The target was a methyltransferase from Actinomycetes, with this sequence: MVAALRPGGWLLVEDADTELQPLACLDEIGPAQRRANRLRRAVRELMTRRGADLRYGRTLPRALRAAGLVDVTAAGCFPVGGVACDRLETATVRMVRGELLAAGLANDVEIDAHLAAVDAGELDLTLAPLISAWGRRPG

The starting design was a 64-residue minibinder: MIEYYDEEEVEYAPPPPDDEFYKERLKAWIKLLKELGARDFIIVVNFDGGNPKFVVVFTFREDD

Modelled complex:
Amino acid sequence: MVAALRPGGWLLVEDADTELQPLACLDEIGPAQRRANRLRRAVRELMTRRGADLRYGRTLPRALRAAGLVDVTAAGCFPVGGVACDRLETATVRMVRGELLAAGLANDVEIDAHLAAVDAGELDLTLAPLISAWGRRPG
Amino acid sequence: MIEYYDEEEVEYAPPPPDDEFYKERLKAWIKLLKELGARDFIIVVNFDGGNPKFVVVFTFREDD
């Protein structure tokens, strides 16, 4: 990546840091929130099985500096609530549903109930924190 | 410059939504880099903890 930049060019990298905040619902006030958090834990387990580093986002500033970039800075984004969080939750659960069932990490009843609660707008869902880091090629 | 999409292999990581949320983030990053004076930049968005199979790459290079 860095070699493709001209001197003075910039690289920005963004990735999740799921371990920084691993919950689907921060305010775990009832059964629906507890169910959402159990399902998020199951999804995190599947990601780990596929070789994802759930702490990768936090390493990005160091990785950019190690690649020789300067003026390195970073920022985080942590959405809580809203339509984007709902859409991402629904899309994710639907994509991994088969694997959740096959691994015995969830059952159809709890998945259907969760998706219905998301569709009804009953949850204040989070995304995993997104870490974005950027740096400049010297020269 | 590397542009790499492997959407056919997404089986376990949450996919990004392909719409407004990530599009708005990309616009904001482009604006940030231009405000820094960047005339040549690469934006890389990973969705799977550093796994290179699921990378979206946007490149910009201002000639002149």

The site centred on a target strand running through W10, L12 and E14, which the binder's first strand paired with through backbone hydrogen bonds from D40, I42, V44 and N46. The binder's second helix lay across the neighbouring surface, including target W10, L130 and W134, and the loop before it reached a target helix at R87 and L88. All structures and effects described here came from computation, and none was measured.

The first step swapped D to Y at position 18, and predicted affinity rose. The aspartate, in the loop before the second helix, had no steady partner. The tyrosine packed against target L88 and A91 and hydrogen-bonded to T92, so its ring and hydroxyl plausibly suited this partly greasy, partly polar patch. The pose also shifted, bringing binder E20 into a salt bridge with target R87. This design became the current lead.

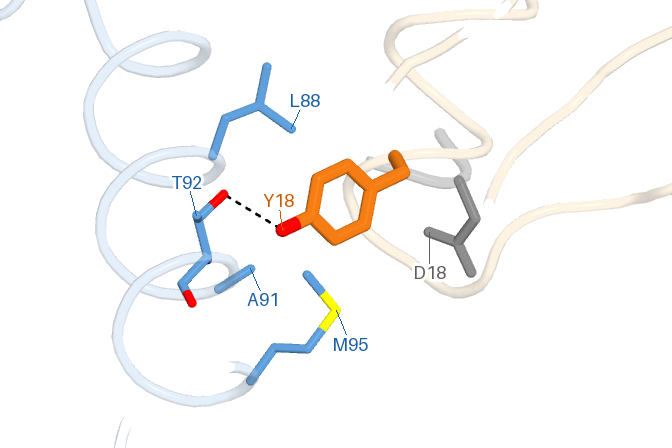
D to Y at position 18 beside target L88, A91, T92 and M95, with the old side chain gray, the new one orange and target residues blue. Here and below, any dashes link polar atoms that lie close in one sampled model; some don't hold up in repeat predictions, and the text doesn't count them.

Next came N to L at position 46, which sent predicted affinity sharply down. This strand asparagine had paired with the backbone of target E14 and hydrogen-bonded to D15. Leucine has no polar side-chain group to offer an aspartate, which may have mattered, but the variant could not be placed reliably on the target.

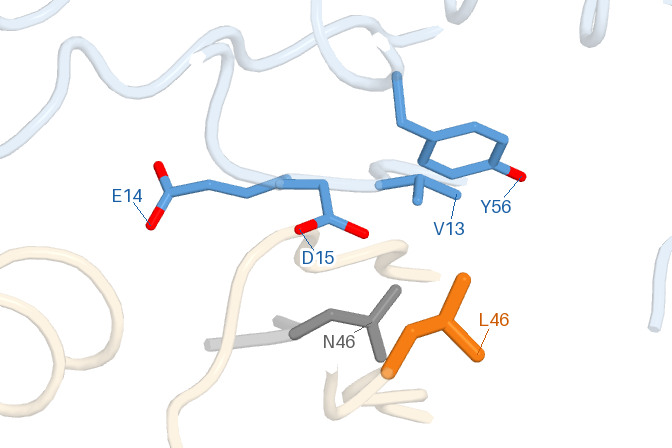
N to L at position 46, laid onto the earlier pose, near target V13, E14, D15 and Y56.

Two swaps went in together, E to Q at position 20 and D to E at position 40, and predicted affinity climbed. In the helix, Q20 gave up the salt bridge and only grazed target R87. In the strand, E40 kept the hydrogen bonds to the backbone of target R6 and W10 and added packing against L5. Binder P16 also settled against target A91 and M95 as P17 lost its contacts. This step alone could not apportion the credit, and both swaps were carried forward.

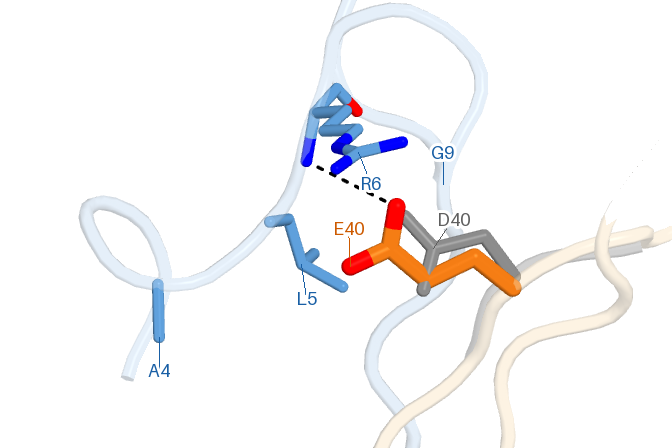
D to E at position 40, with target A4, L5, R6 and G9.

With E to K at position 40, predicted affinity fell steeply. The glutamate had rested against target L5 and R6, and a lysine would put a positive charge beside that arginine. Repulsion was a reasonable inference, though there was no trustworthy pose to check it against.

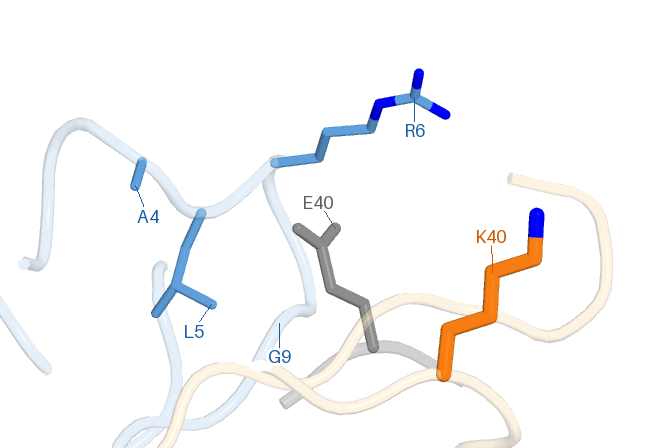
E to K at position 40, superimposed on the earlier pose, near target L5 and R6.

Swapping E to Q at position 40 also produced a large fall in predicted affinity. Glutamine preserved the contacts with target L5, R6 and W10 and even added a hydrogen bond to the backbone of A4, although binder P16 lost its packing. Since glutamine is close to glutamate in size but neutral, the negative charge near target R6 was probably what counted.

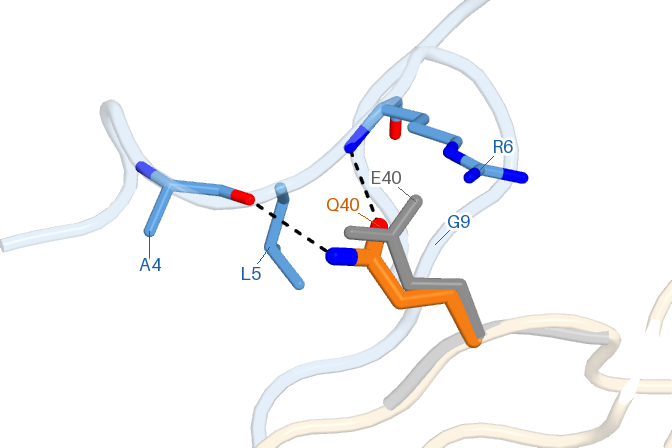
E to Q at position 40, beside target A4, L5 and R6.

The next step, G to E at position 50, lowered predicted affinity greatly. This loop glycine had hydrogen-bonded through its backbone to target D15, whereas the glutamate lost that bond and merely brushed target R50. The turn may have needed glycine's conformational freedom, and an acid may have been unwelcome near target D15 and D53.

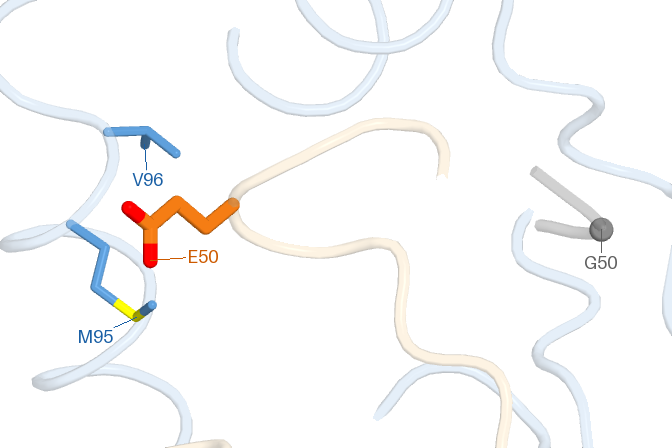
G to E at position 50, with the old binder laid onto the new pose and target M95 and V96 drawn.

After V to S at position 55, predicted affinity went up. Neither residue, in the binder's second strand, touched the target steadily, and the only changes elsewhere were lost packing of binder D19 on target R87 and of binder Y22 on target L130. The contacts did not explain the gain, but S55 joined the current lead.

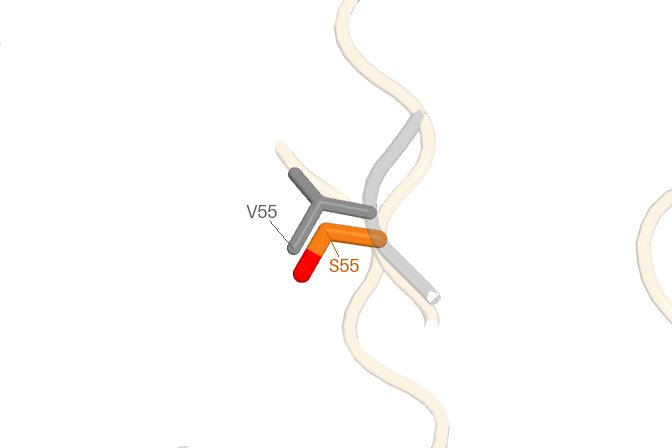
V to S at position 55, with no target residue near enough to draw.

Changing L to M at position 36 left predicted affinity about where it was. Both side chains leaned on target W10 from the second helix, suggesting that either hydrophobic residue could do the job. A salt bridge from binder D48 to target R50 disappeared without evident cost. The current lead kept its leucine.

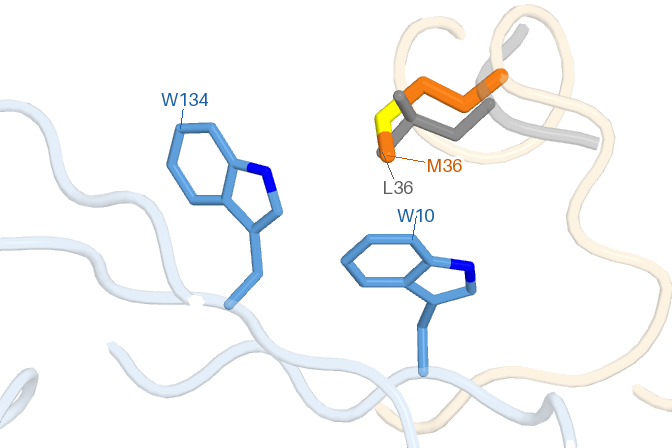
L to M at position 36, next to target W10 and W134.

In the same helix, F went in through a swap of L to F at position 33, and predicted affinity dropped heavily. Leucine had touched only target W10, while phenylalanine reached L12 and W134 as well. Farther away, however, binder P16 left target A91 and M95, and binder D19 lost its salt bridge to target R87. The bulkier residue may have changed how the helix sat, at a cost that the extra packing did not repay.

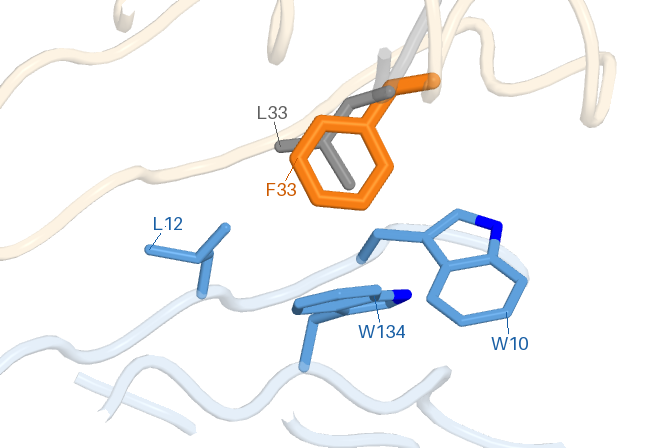
L to F at position 33, among target W10, L12 and W134.

Combining P to I at position 16 with L to F at position 33 put predicted affinity far below that of the current lead. The loop isoleucine found no steady partner where proline had lain against target A91 and M95. F33 again spread over target W10, L12 and W134, and the binder's D19 salt bridge again broke. Because F33 was already so costly alone, the isoleucine's share was unclear.

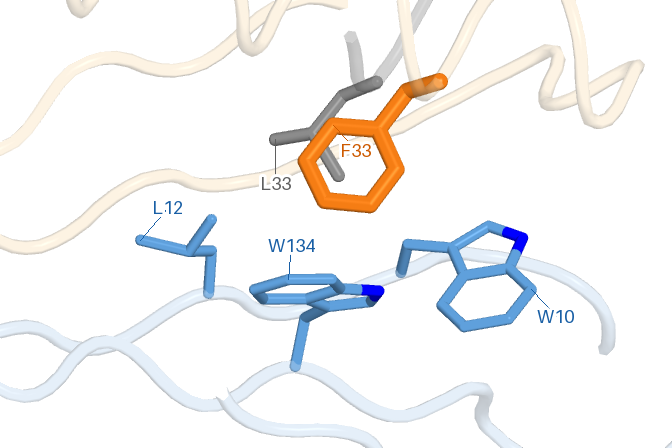
L to F at position 33 in the variant also changed at position 16, with target W10, L12 and W134.

When L to F at position 33 was paired with V to I at position 44, the fall in predicted affinity was again large. I44 kept the strand's backbone bonds to target L12 and E14 and extended its packing from M1 to L11 and V13. That did not rescue a design in which F33 made the same wider contacts and the same P16 and D19 interactions were missing.

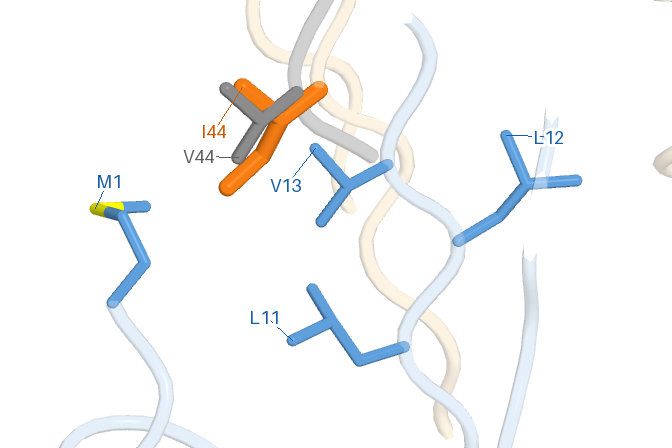
V to I at position 44, against target M1, L11, L12 and V13.

A swap of D to I at position 19 cut predicted affinity severely. The loop aspartate had formed a salt bridge with target R87 and touched L88, while isoleucine held on to neither. Neighbouring loop residues rearranged their contacts, but losing the charge pair seemed the simplest explanation.

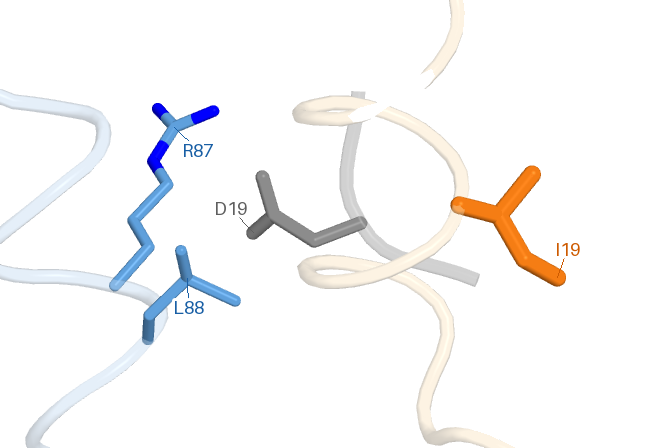
D to I at position 19, near target R87 and L88.

The step with F to I at position 41 brought a fall in predicted affinity. From the first strand, phenylalanine had packed against target W10, which the smaller, branched isoleucine scarcely reached. Binder W29 also lost its hydrogen bond to target E14. An aromatic ring appeared to fill the space beside the tryptophan better.

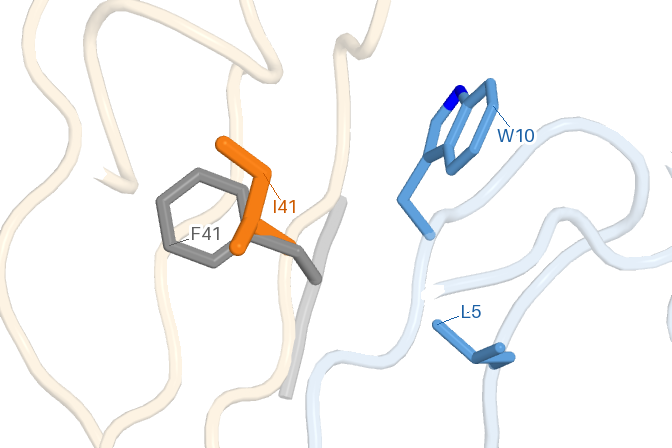
F to I at position 41, with target L5 and W10.

Together, L to F at position 33 and N to L at position 46 reduced predicted affinity. L46 retained the backbone bond to target E14 and lay against V13, D15 and Y56, but lacked the asparagine's hydrogen bond to D15. F33 once more touched target W10, L12 and W134. The fall was milder than either swap had caused alone, though L46 had been tried on an earlier lead, and the contacts did not show why.

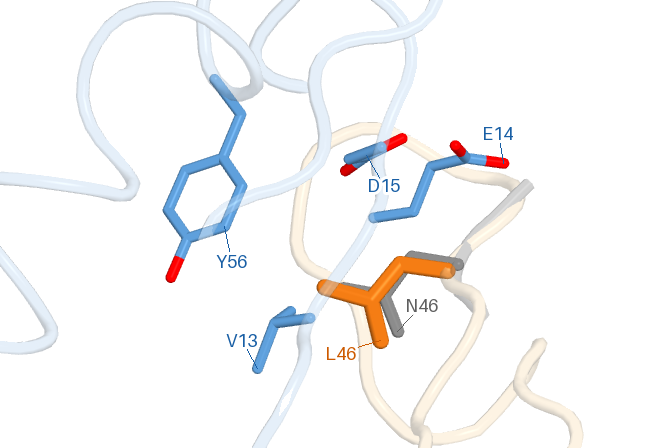
N to L at position 46, beside target V13, E14, D15 and Y56.

With Q to D at position 20, predicted affinity held roughly steady. Both residues made only glancing contact with target R87, so restoring an acid in this shorter form did not restore the salt bridge. Glutamine stayed in the current lead.

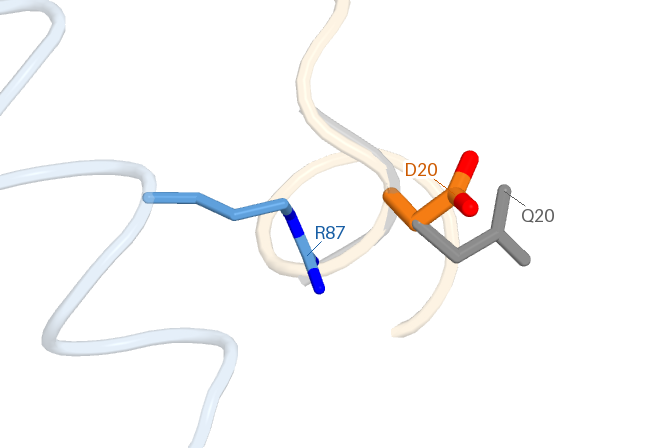
Q to D at position 20, near target R87.

Then came L to M at position 36 with E to D at position 40, and predicted affinity declined. M36 still rested on target W10, and D40 made the same kinds of contact as E40, including a salt bridge to target R6, but binder P16 lost its packing. As M36 alone had been neutral, the shorter acid was the likelier cause, perhaps because glutamate's reach let the binder sit more comfortably.

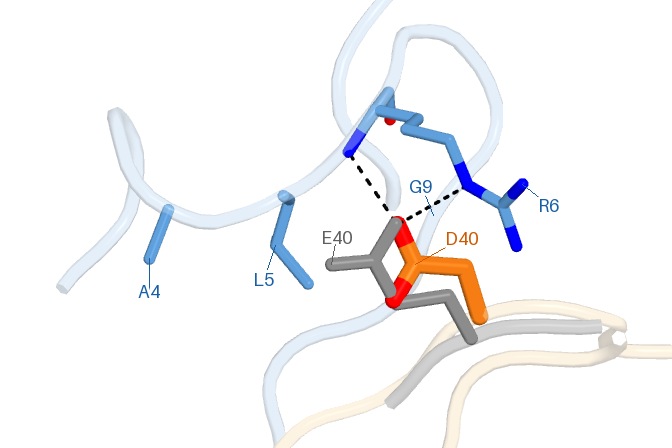
E to D at position 40, with target A4, L5, R6 and G9.

Swapping Q to L at position 20 and L to M at position 33 made predicted affinity fall. L20 remained at the fringe of target R87. M33 reached target L12 and W134 in addition to W10, as phenylalanine had, and the binder's P16 packing and D19 salt bridge were likewise lost. That resemblance pointed to position 33, although neither swap was tested alone.

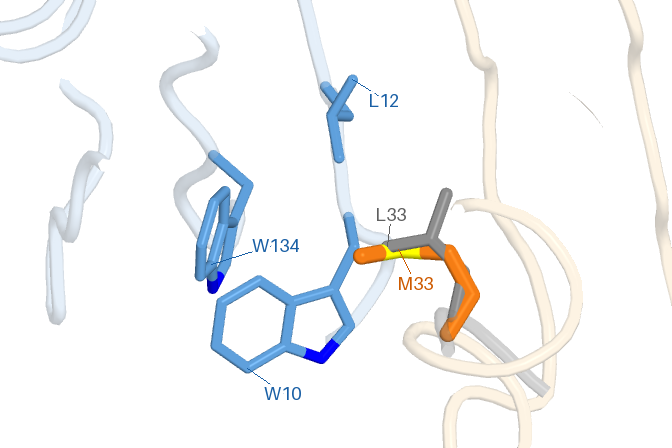
L to M at position 33, among target W10, L12 and W134.

The best design was therefore the one from the seventh step, carrying Y18, Q20, E40 and S55. Its predicted affinity was far above that of the start, and its interface was modelled with confidence. Its sequence was: MIEYYDEEEVEYAPPPPYDQFYKERLKAWIKLLKELGAREFIIVVNFDGGNPKFSVVFTFREDD

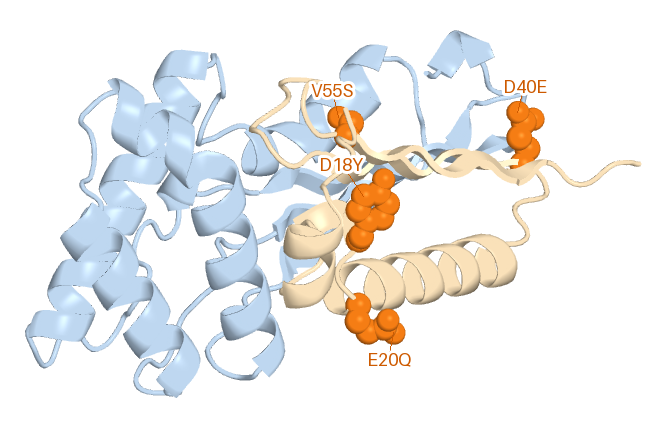
The final complex, with the target pale blue, the binder pale orange and the side chains that differ from the start as orange spheres.

Overall, the predictions favored a binder whose strand, from position 40 to 46, paired with target W10, L12 and E14. At one end they favored an acid at 40, preferably glutamate, beside target R6, and an aromatic ring at 41 against target W10. At the other they favored asparagine at 46 and glycine at 50, both hydrogen-bonding to target D15. In the helix, F21 and W29 supplied broad hydrophobic packing and R25 paired with target E14, though these were never varied. In the preceding loop, an acid at 19 suited target R87, and P16 lay against target A91 and M95. Tyrosine was preferred to aspartate at 18, even though its early contacts did not persist in the final model, and serine at 55 helped for no visible reason.

Position 36 accepted leucine or methionine, and position 20 glutamine or aspartate. The predictions argued against a neutral or positive residue at 40, against hydrophobic replacements at 19 and 46, and against glutamate at 50. They also favored keeping leucine at 33 over phenylalanine and possibly methionine, both of which touched more of the target locally while contacts elsewhere slipped away.